How does a small binding domain hold a surface that is greasy in some places and charged in others? The target is a cobalamin-dependent protein from Streptomyces, and the sequence used here may be one domain of it. Its site offers nonpolar side chains (L134, A148, L149, L153, V156), charged ones (K82, D141, D151) and loop backbone that can take part in hydrogen bonds. A binder has to cover the first group without wasting polar groups against it, and still answer the other two.

Target sequence: MNDSVVIAVHPDHRATEPVGPVGTPAAAAGPVVLACVPGEQHSLALEALHAGLVELGLPTRMFGAAVPTEALTAAVRRLGPKAVLLWAQTRSTADLPLARHVADTRWGVKGARGHPAVLLGGPGWAGRPVRGMLRPPGLRDALGTLSALYDPLAPVTRS

The binder is a nanobody, a single antibody domain that makes contact mainly through three loops, CDR1, CDR2 and CDR3. Residues are numbered sequentially along each chain as shown, not by an antibody scheme.

Starting binder sequence: QVQLQESGGGLVQAGGSLRLSCAASGTTFSENNMGWYRQAPGKERELVAGISLVGATKYADSVKSRFTISRDNAKNTVYLQMNSLKPEDTAVYYCAARHYLDSSRLYWGQGTQVTVSS

At the start, the binder's Y100 packs on the target's L134, P136 and T145 and hydrogen-bonds to the backbone of R135. Its K58 forms a salt bridge with D151, while L47 and R98 pack on L153. The structures are models, and every verdict on binding below is a prediction computed from a modelled interface, not a laboratory measurement.

Each candidate is compared with the baseline, the best design so far. A change that improves the prediction joins the baseline; any other is set aside.

Candidate 1: M34→I in CDR1

Problem: Determine whether predicted binding rises after M34→I, which swaps a flexible nonpolar side chain for a branched one.

Solution: No, it is predicted to fall, and the baseline keeps M34. In the baseline, M34 only grazes the target's L153. The model gives I34 no dependable position, so the contacts do not explain the loss.

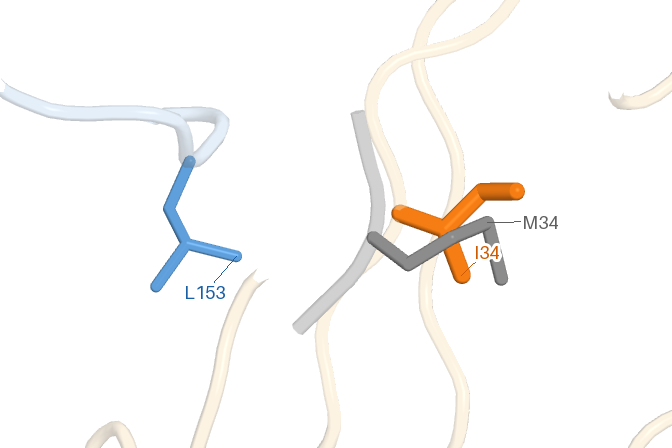
Close-up of M34→I near target residue L153, with the old side chain gray, the new one orange and the target blue. Only one of the repeated predictions is pictured each time, with dashes for its possible hydrogen bonds; the discussion ignores those that don't recur across predictions.

Candidate 2: I51→F in CDR2

Problem: Judge the I51→F variant: does predicted binding to the target drop?

Solution: Yes, the model has it dropping, so I51 stays. This isoleucine makes only slight contact with the target's P152, and F51 cannot be placed with confidence. The aromatic ring may simply be too large here, though no modelled contact confirms that.

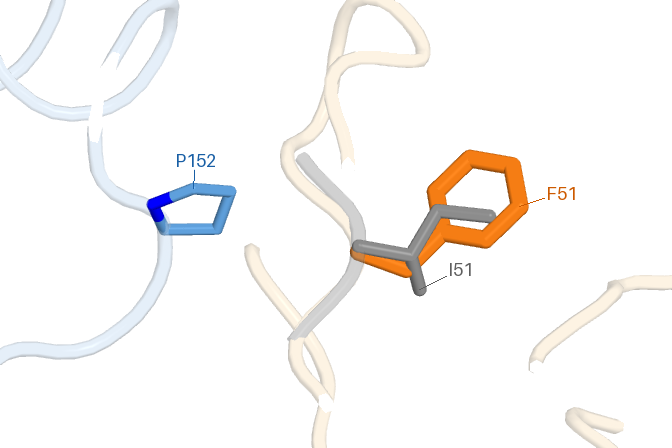
Close-up of I51→F, laid onto the earlier design's pose, with target residue P152.

Candidate 3: I51→V in CDR2

Problem: Does I51→V, a trim at the same position, favour predicted binding or disfavour it?

Solution: Neither, it seems; the prediction is about level and the baseline is unchanged. V51 touches P152 as lightly as I51 did. Both side chains are branched and nonpolar, and the smaller one probably gives up little because there was little contact to lose.

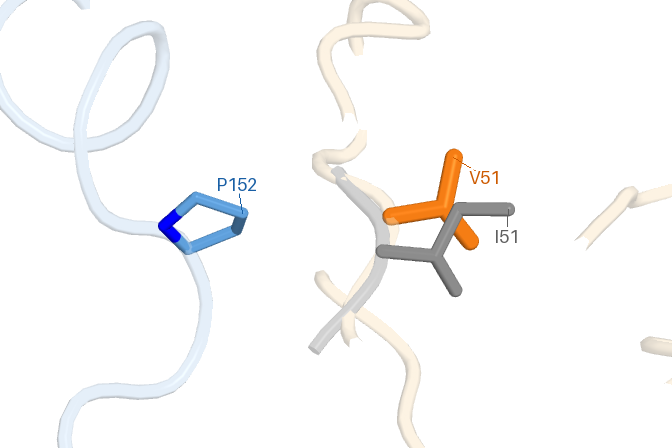
Close-up of I51→V with target residue P152.

Candidate 4: L53→Y in CDR2

Problem: Determine whether predicted binding rises after L53→Y, which brings in an aromatic ring and a hydroxyl.

Solution: No, a fall is predicted, and L53 is kept. The leucine packs on the target's L134, one nonpolar side chain against another. Y53 has no trustworthy position in the model. A plausible reading is that the bulkier, more polar side chain does not replace that contact.

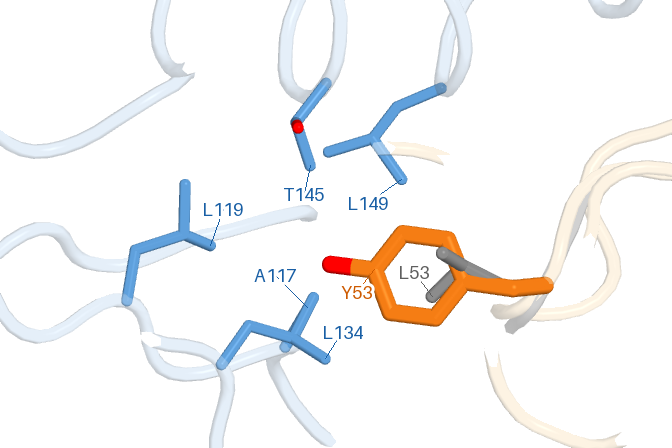
Close-up of L53→Y, laid onto the earlier design's pose, with target residues A117, L119, L134, T145 and L149.

Candidate 5: N33→R in CDR1

Problem: Judge the N33→R variant, which puts a long, positively charged side chain in place of a short neutral one: does predicted binding drop?

Solution: Yes, it is expected to drop, and N33 remains. The asparagine lightly touches A148 and L153 on the target, while R33 settles in no reliable position. Both of those target residues are nonpolar, so they probably offer a positive charge little in return.

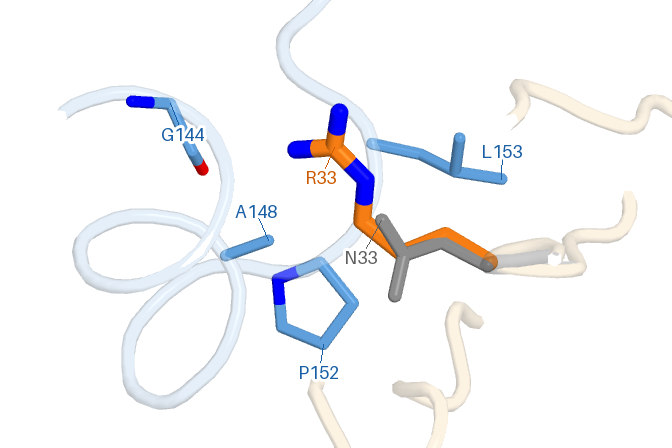
Close-up of N33→R, laid onto the earlier design's pose, with target residues G144, A148, P152 and L153.

Candidate 6: V54→W in CDR2

Problem: Does V54→W, a large increase in nonpolar surface, favour predicted binding or disfavour it?

Solution: Neither, by the model's estimate; the two designs come out about equal, and the baseline retains V54. The valine packs on the target's A117 and L149. W54 keeps both and adds L119, L134 and T145. The extra contact brings no predicted gain, and the contacts alone do not say why.

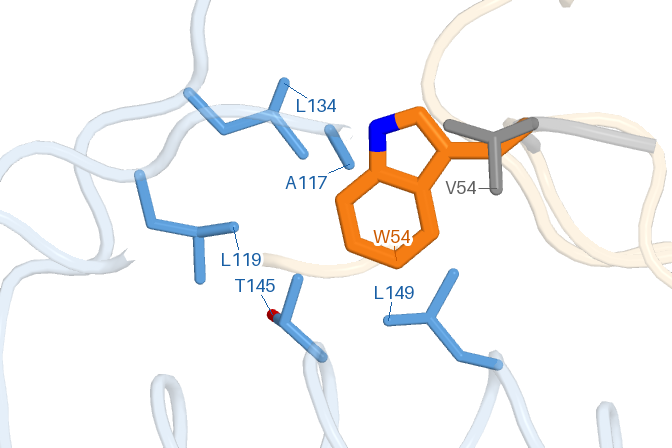
Close-up of V54→W with target residues A117, L119, L134, T145 and L149.

Candidate 7: S103→H in CDR3

Problem: Determine whether predicted binding rises after S103→H, which replaces a small hydroxyl side chain with a larger, polar aromatic one.

Solution: Yes, it is predicted to rise, and H103 joins the baseline. S103 does little more than brush the target's R140. H103 packs on R140 and D141 and hydrogen-bonds to D141. Elsewhere, N33 now packs on P152, L101 on D141 and L106 on L153, while Y100 loses P136. The likeliest reason is that histidine gives acidic D141 a polar partner that serine did not reach.

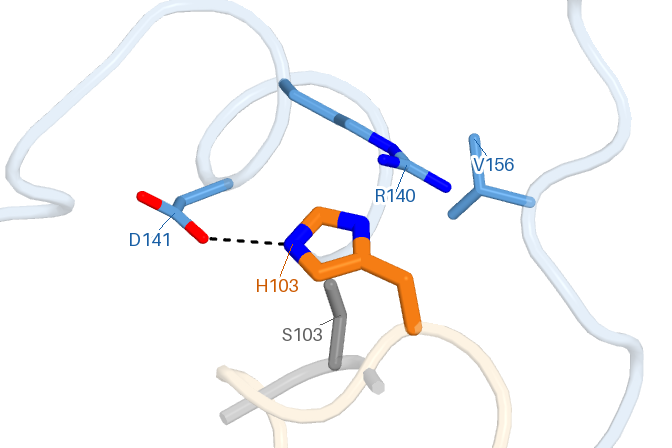
Close-up of S103→H with target residues R140, D141 and V156.

Candidate 8: L106→V in CDR3

Problem: Judge the L106→V variant, a slightly shorter nonpolar side chain: does predicted binding drop?

Solution: Yes, a drop is predicted, and L106 stays in the baseline. The leucine packs on the target's L153; V106 holds no steady contact. N33 also loses P152, R98 its hydrogen bond to the backbone of L153, and L101 its packing on D141. Y100 regains L134 and a hydrogen bond to the backbone of R135, but that does not rescue the prediction. Valine is probably too short to keep the L153 contact.

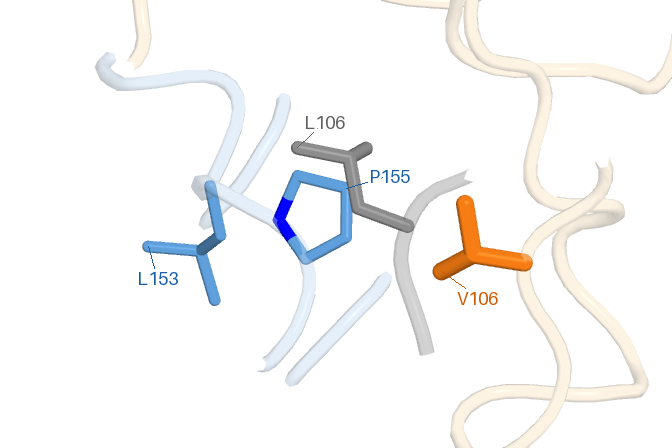
Close-up of L106→V with target residues L153 and P155.

Candidate 9: N33→K in CDR1

Problem: Does N33→K, another positively charged side chain at this position, favour predicted binding or disfavour it?

Solution: It disfavours it, and the predicted loss is large. The baseline still carries N33, which now packs on the target's P152. K33 finds no dependable position. As with arginine, a long charged side chain seems a poor match for nonpolar surroundings.

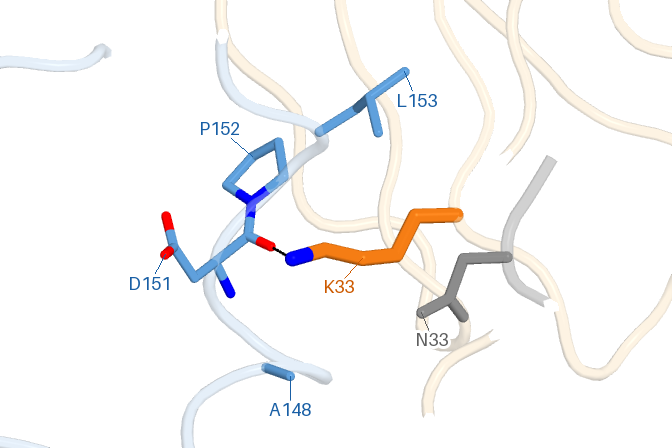
Close-up of N33→K with target residues A148, D151, P152 and L153.

Candidate 10: L101→F in CDR3

Problem: Determine whether predicted binding rises after L101→F, which trades an aliphatic side chain for an aromatic one.

Solution: No, it is predicted to stay about flat, so L101 is kept. The leucine packs on the target's P137 and D141, and F101 holds only P137. Around it, Y100 regains L134 and its hydrogen bond to the backbone of R135, and S52 picks up L149. Against that, N33 loses P152, A56 loses L149 and H103 loses R140. These gains and losses may roughly cancel.

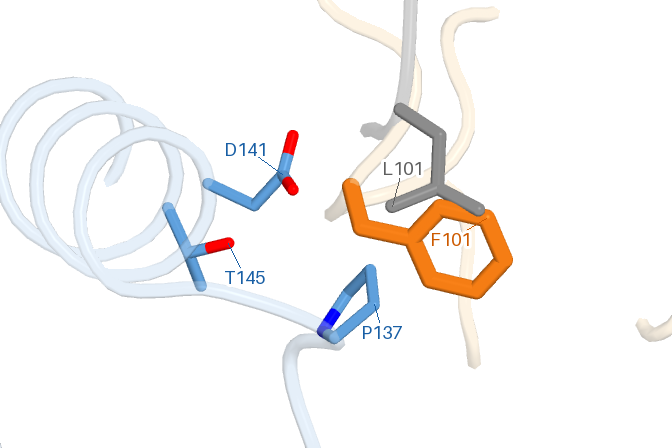
Close-up of L101→F with target residues P137, D141 and T145.

Candidate 11: Y100→I in CDR3

Problem: Judge the Y100→I variant, which removes an aromatic ring and its hydroxyl: does predicted binding drop?

Solution: No, it climbs, and by a large predicted margin, so I100 enters the baseline. In the previous baseline, Y100 only lightly touches the target's R135, P137, D141 and T145. I100 packs on L134, T145, A148 and L149, and its backbone hydrogen-bonds to T145. The whole pose shifts: E31 gains L134, and N33 gains L153 and a hydrogen bond to the backbone of A148, while Y37, L53 and A56 each give up a contact. A compact nonpolar side chain probably suits this largely nonpolar patch better.

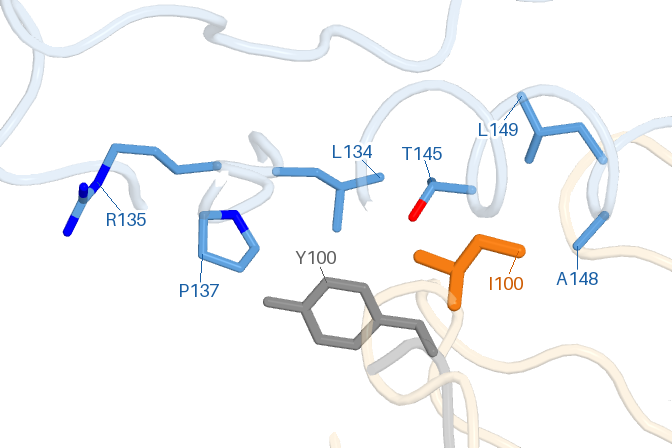
Close-up of Y100→I with target residues L134, R135, P137, T145, A148 and L149.

Candidate 12: R98→W in CDR3

Problem: Does R98→W, a charged side chain exchanged for a large aromatic one, favour predicted binding or disfavour it?

Solution: It disfavours it, with a large predicted loss, and R98 stays. The arginine packs on the target's L153. W98 touches more, namely P152, L153, A154 and P155, but the pose shifts. N33 and L47 lose L153, and I100 loses its backbone hydrogen bond to T145. The bulk of tryptophan may be what disturbs these neighbours.

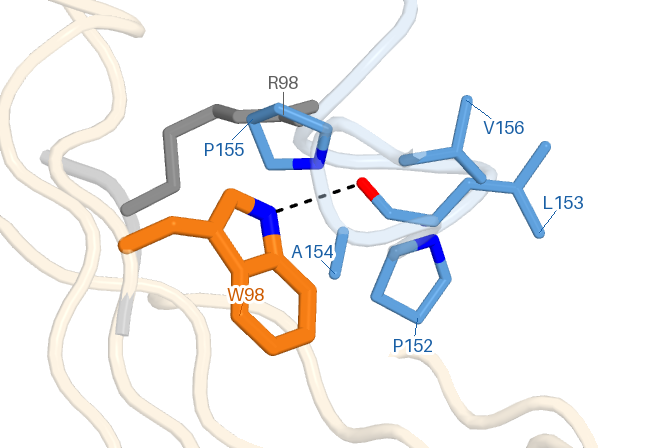
Close-up of R98→W with target residues P152, L153, A154, P155 and V156.

Candidate 13: A56→P in CDR2

Problem: Determine whether predicted binding rises after A56→P, which puts a larger, more rigid residue in place of a small one.

Solution: Yes, a rise is predicted, and P56 joins the baseline. A56 packs on the target's Y150. P56 keeps that contact and adds K82. The larger nonpolar surface of proline is a likely reason, and its stiffness may also help, though the contacts cannot show that.

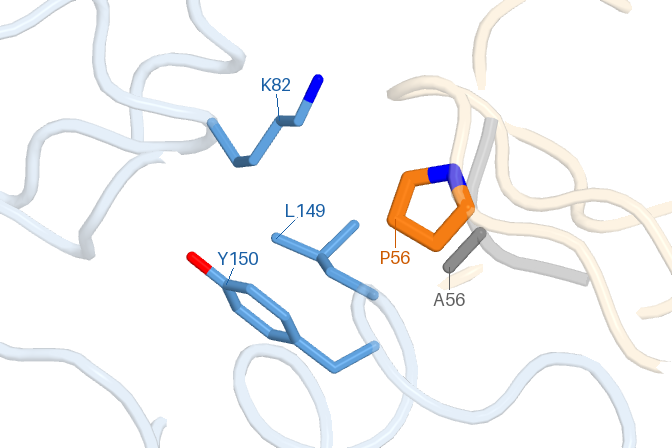
Close-up of A56→P with target residues K82, L149 and Y150.

Candidate 14: I100→Y in CDR3

Problem: Judge the I100→Y variant, which restores the original tyrosine in the newer baseline: does predicted binding drop?

Solution: Yes, it drops steeply in the prediction, and I100 is retained. Y100 packs on the target's L134, P136 and T145 and hydrogen-bonds to the backbone of R135. It gives up A148, L149 and the backbone hydrogen bond to T145. N33 and S52 also lose hydrogen bonds, to the backbones of A148 and L149. Tyrosine's polar contact does not appear to repay the lost nonpolar ones.

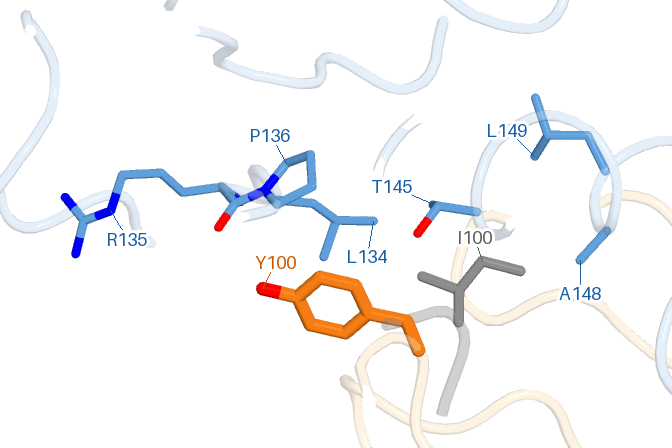
Close-up of I100→Y with target residues L134, R135, P136, T145, A148 and L149.

Candidate 15: V54→H in CDR2

Problem: Does V54→H, a nonpolar side chain replaced by a polar one, favour predicted binding or disfavour it?

Solution: It disfavours it, and the model makes the loss large; V54 stays. The valine packs on the target's K82 and L149, and its backbone hydrogen-bonds to K82. H54 keeps that backbone bond but packs on H115, P116 and A117 instead, with a side-chain hydrogen bond to the backbone of A117. Losing nonpolar contact with L149 probably costs more than the new polar contact returns.

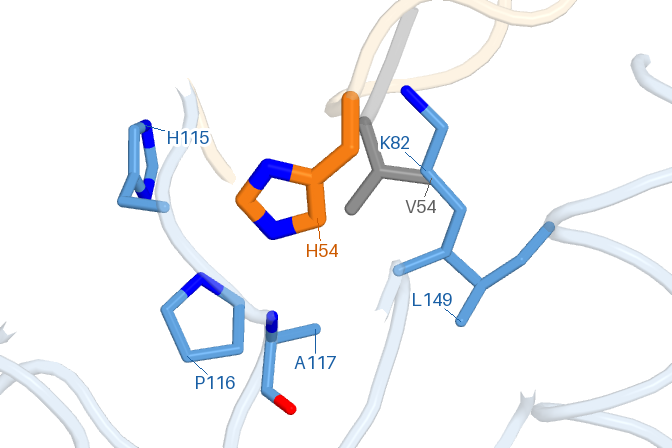
Close-up of V54→H with target residues K82, H115, P116, A117 and L149.

Candidate 16: L101→Y in CDR3

Problem: Determine whether predicted binding rises after L101→Y, an aromatic side chain that carries a hydroxyl.

Solution: No, it is predicted to fall far, and the baseline holds on to L101. The leucine packs on the target's L134, R135 and P136. Y101 keeps the first two and hydrogen-bonds to the backbone of R135, but loses P136. Nearby, E31 loses L134, and I100 loses A148 and its backbone hydrogen bond to T145. The larger, more polar side chain may be upsetting the neighbouring contacts.

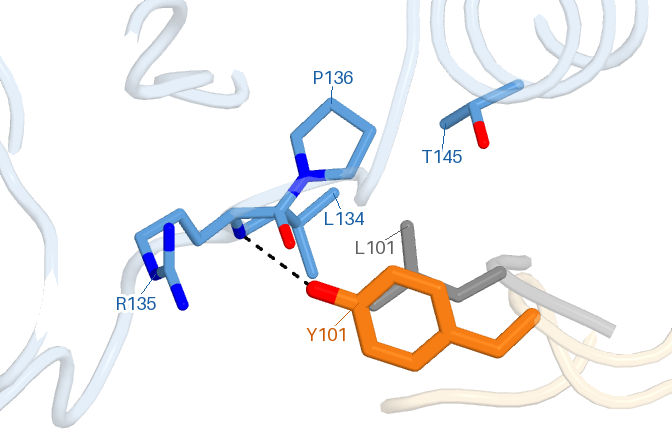
Close-up of L101→Y with target residues L134, R135, P136 and T145.

Candidate 17: S52→A in CDR2

Problem: Judge the S52→A variant, which removes a single hydroxyl: does predicted binding drop?

Solution: Yes, a large drop is predicted, and S52 remains. The serine hydrogen-bonds to the backbone of the target's L149 and packs on L149 and P152. A52 cannot make that side-chain bond, and packs on Y150 and P152. K58 also loses its salt bridge with D151, although N33 and Y37 gain hydrogen bonds to the target's backbone. The missing hydroxyl is the most direct explanation.

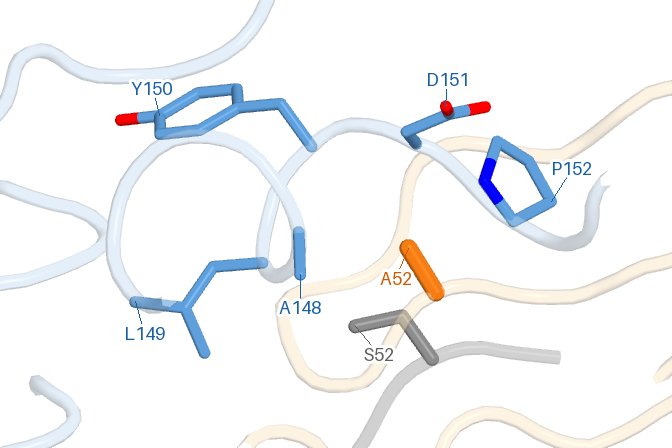
Close-up of S52→A with target residues A148, L149, Y150, D151 and P152.

The best design overall is the baseline as it now stands, the starting binder with S103→H/Y100→I/A56→P. It is predicted to bind far better than the start.

Final binder sequence: QVQLQESGGGLVQAGGSLRLSCAASGTTFSENNMGWYRQAPGKERELVAGISLVGPTKYADSVKSRFTISRDNAKNTVYLQMNSLKPEDTAVYYCAARHILDHSRLYWGQGTQVTVSS

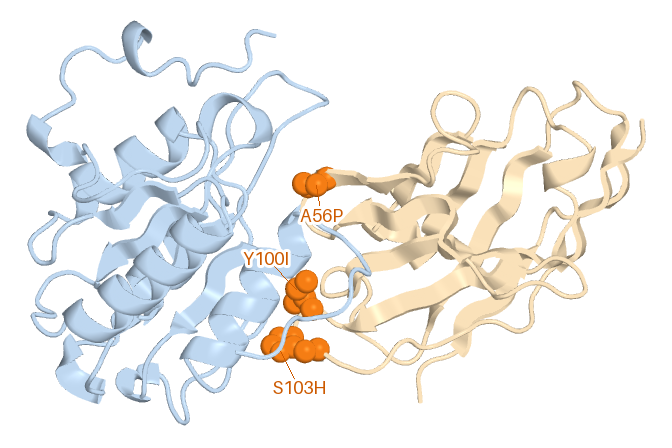
The whole final complex, with the target pale blue, the binder pale orange and the side chains that differ from the start shown as orange spheres.

What does this target want from a binder? The predictions favor a compact, aliphatic side chain at position 100, set against L134, T145, A148 and L149. This is the best-supported lesson, since isoleucine beats tyrosine in both directions. Leucine is the safe choice at 101: phenylalanine is level in an earlier baseline, and tyrosine is much worse in a later one. Position 54 calls for a nonpolar side chain that keeps L149; tryptophan only matches valine, and histidine loses heavily.

Polar groups earn their place where they have a definite partner. The predictions favor histidine at 103, facing D141, and serine at 52, bonded to the backbone of L149. K58 pairs with D151 in the final model, but no change tests it directly. Proline at 56 adds contact with K82.

What should be avoided? Lysine or arginine at 33, where neutral asparagine does better; tryptophan at 98; and a shortened side chain at 106, although that last result comes from before the pose shifted. Position 51 tolerates valine but not phenylalanine. More contact is not a reliable guide by itself: tryptophan at 54 and at 98 both touch more of the target, and neither improves the prediction.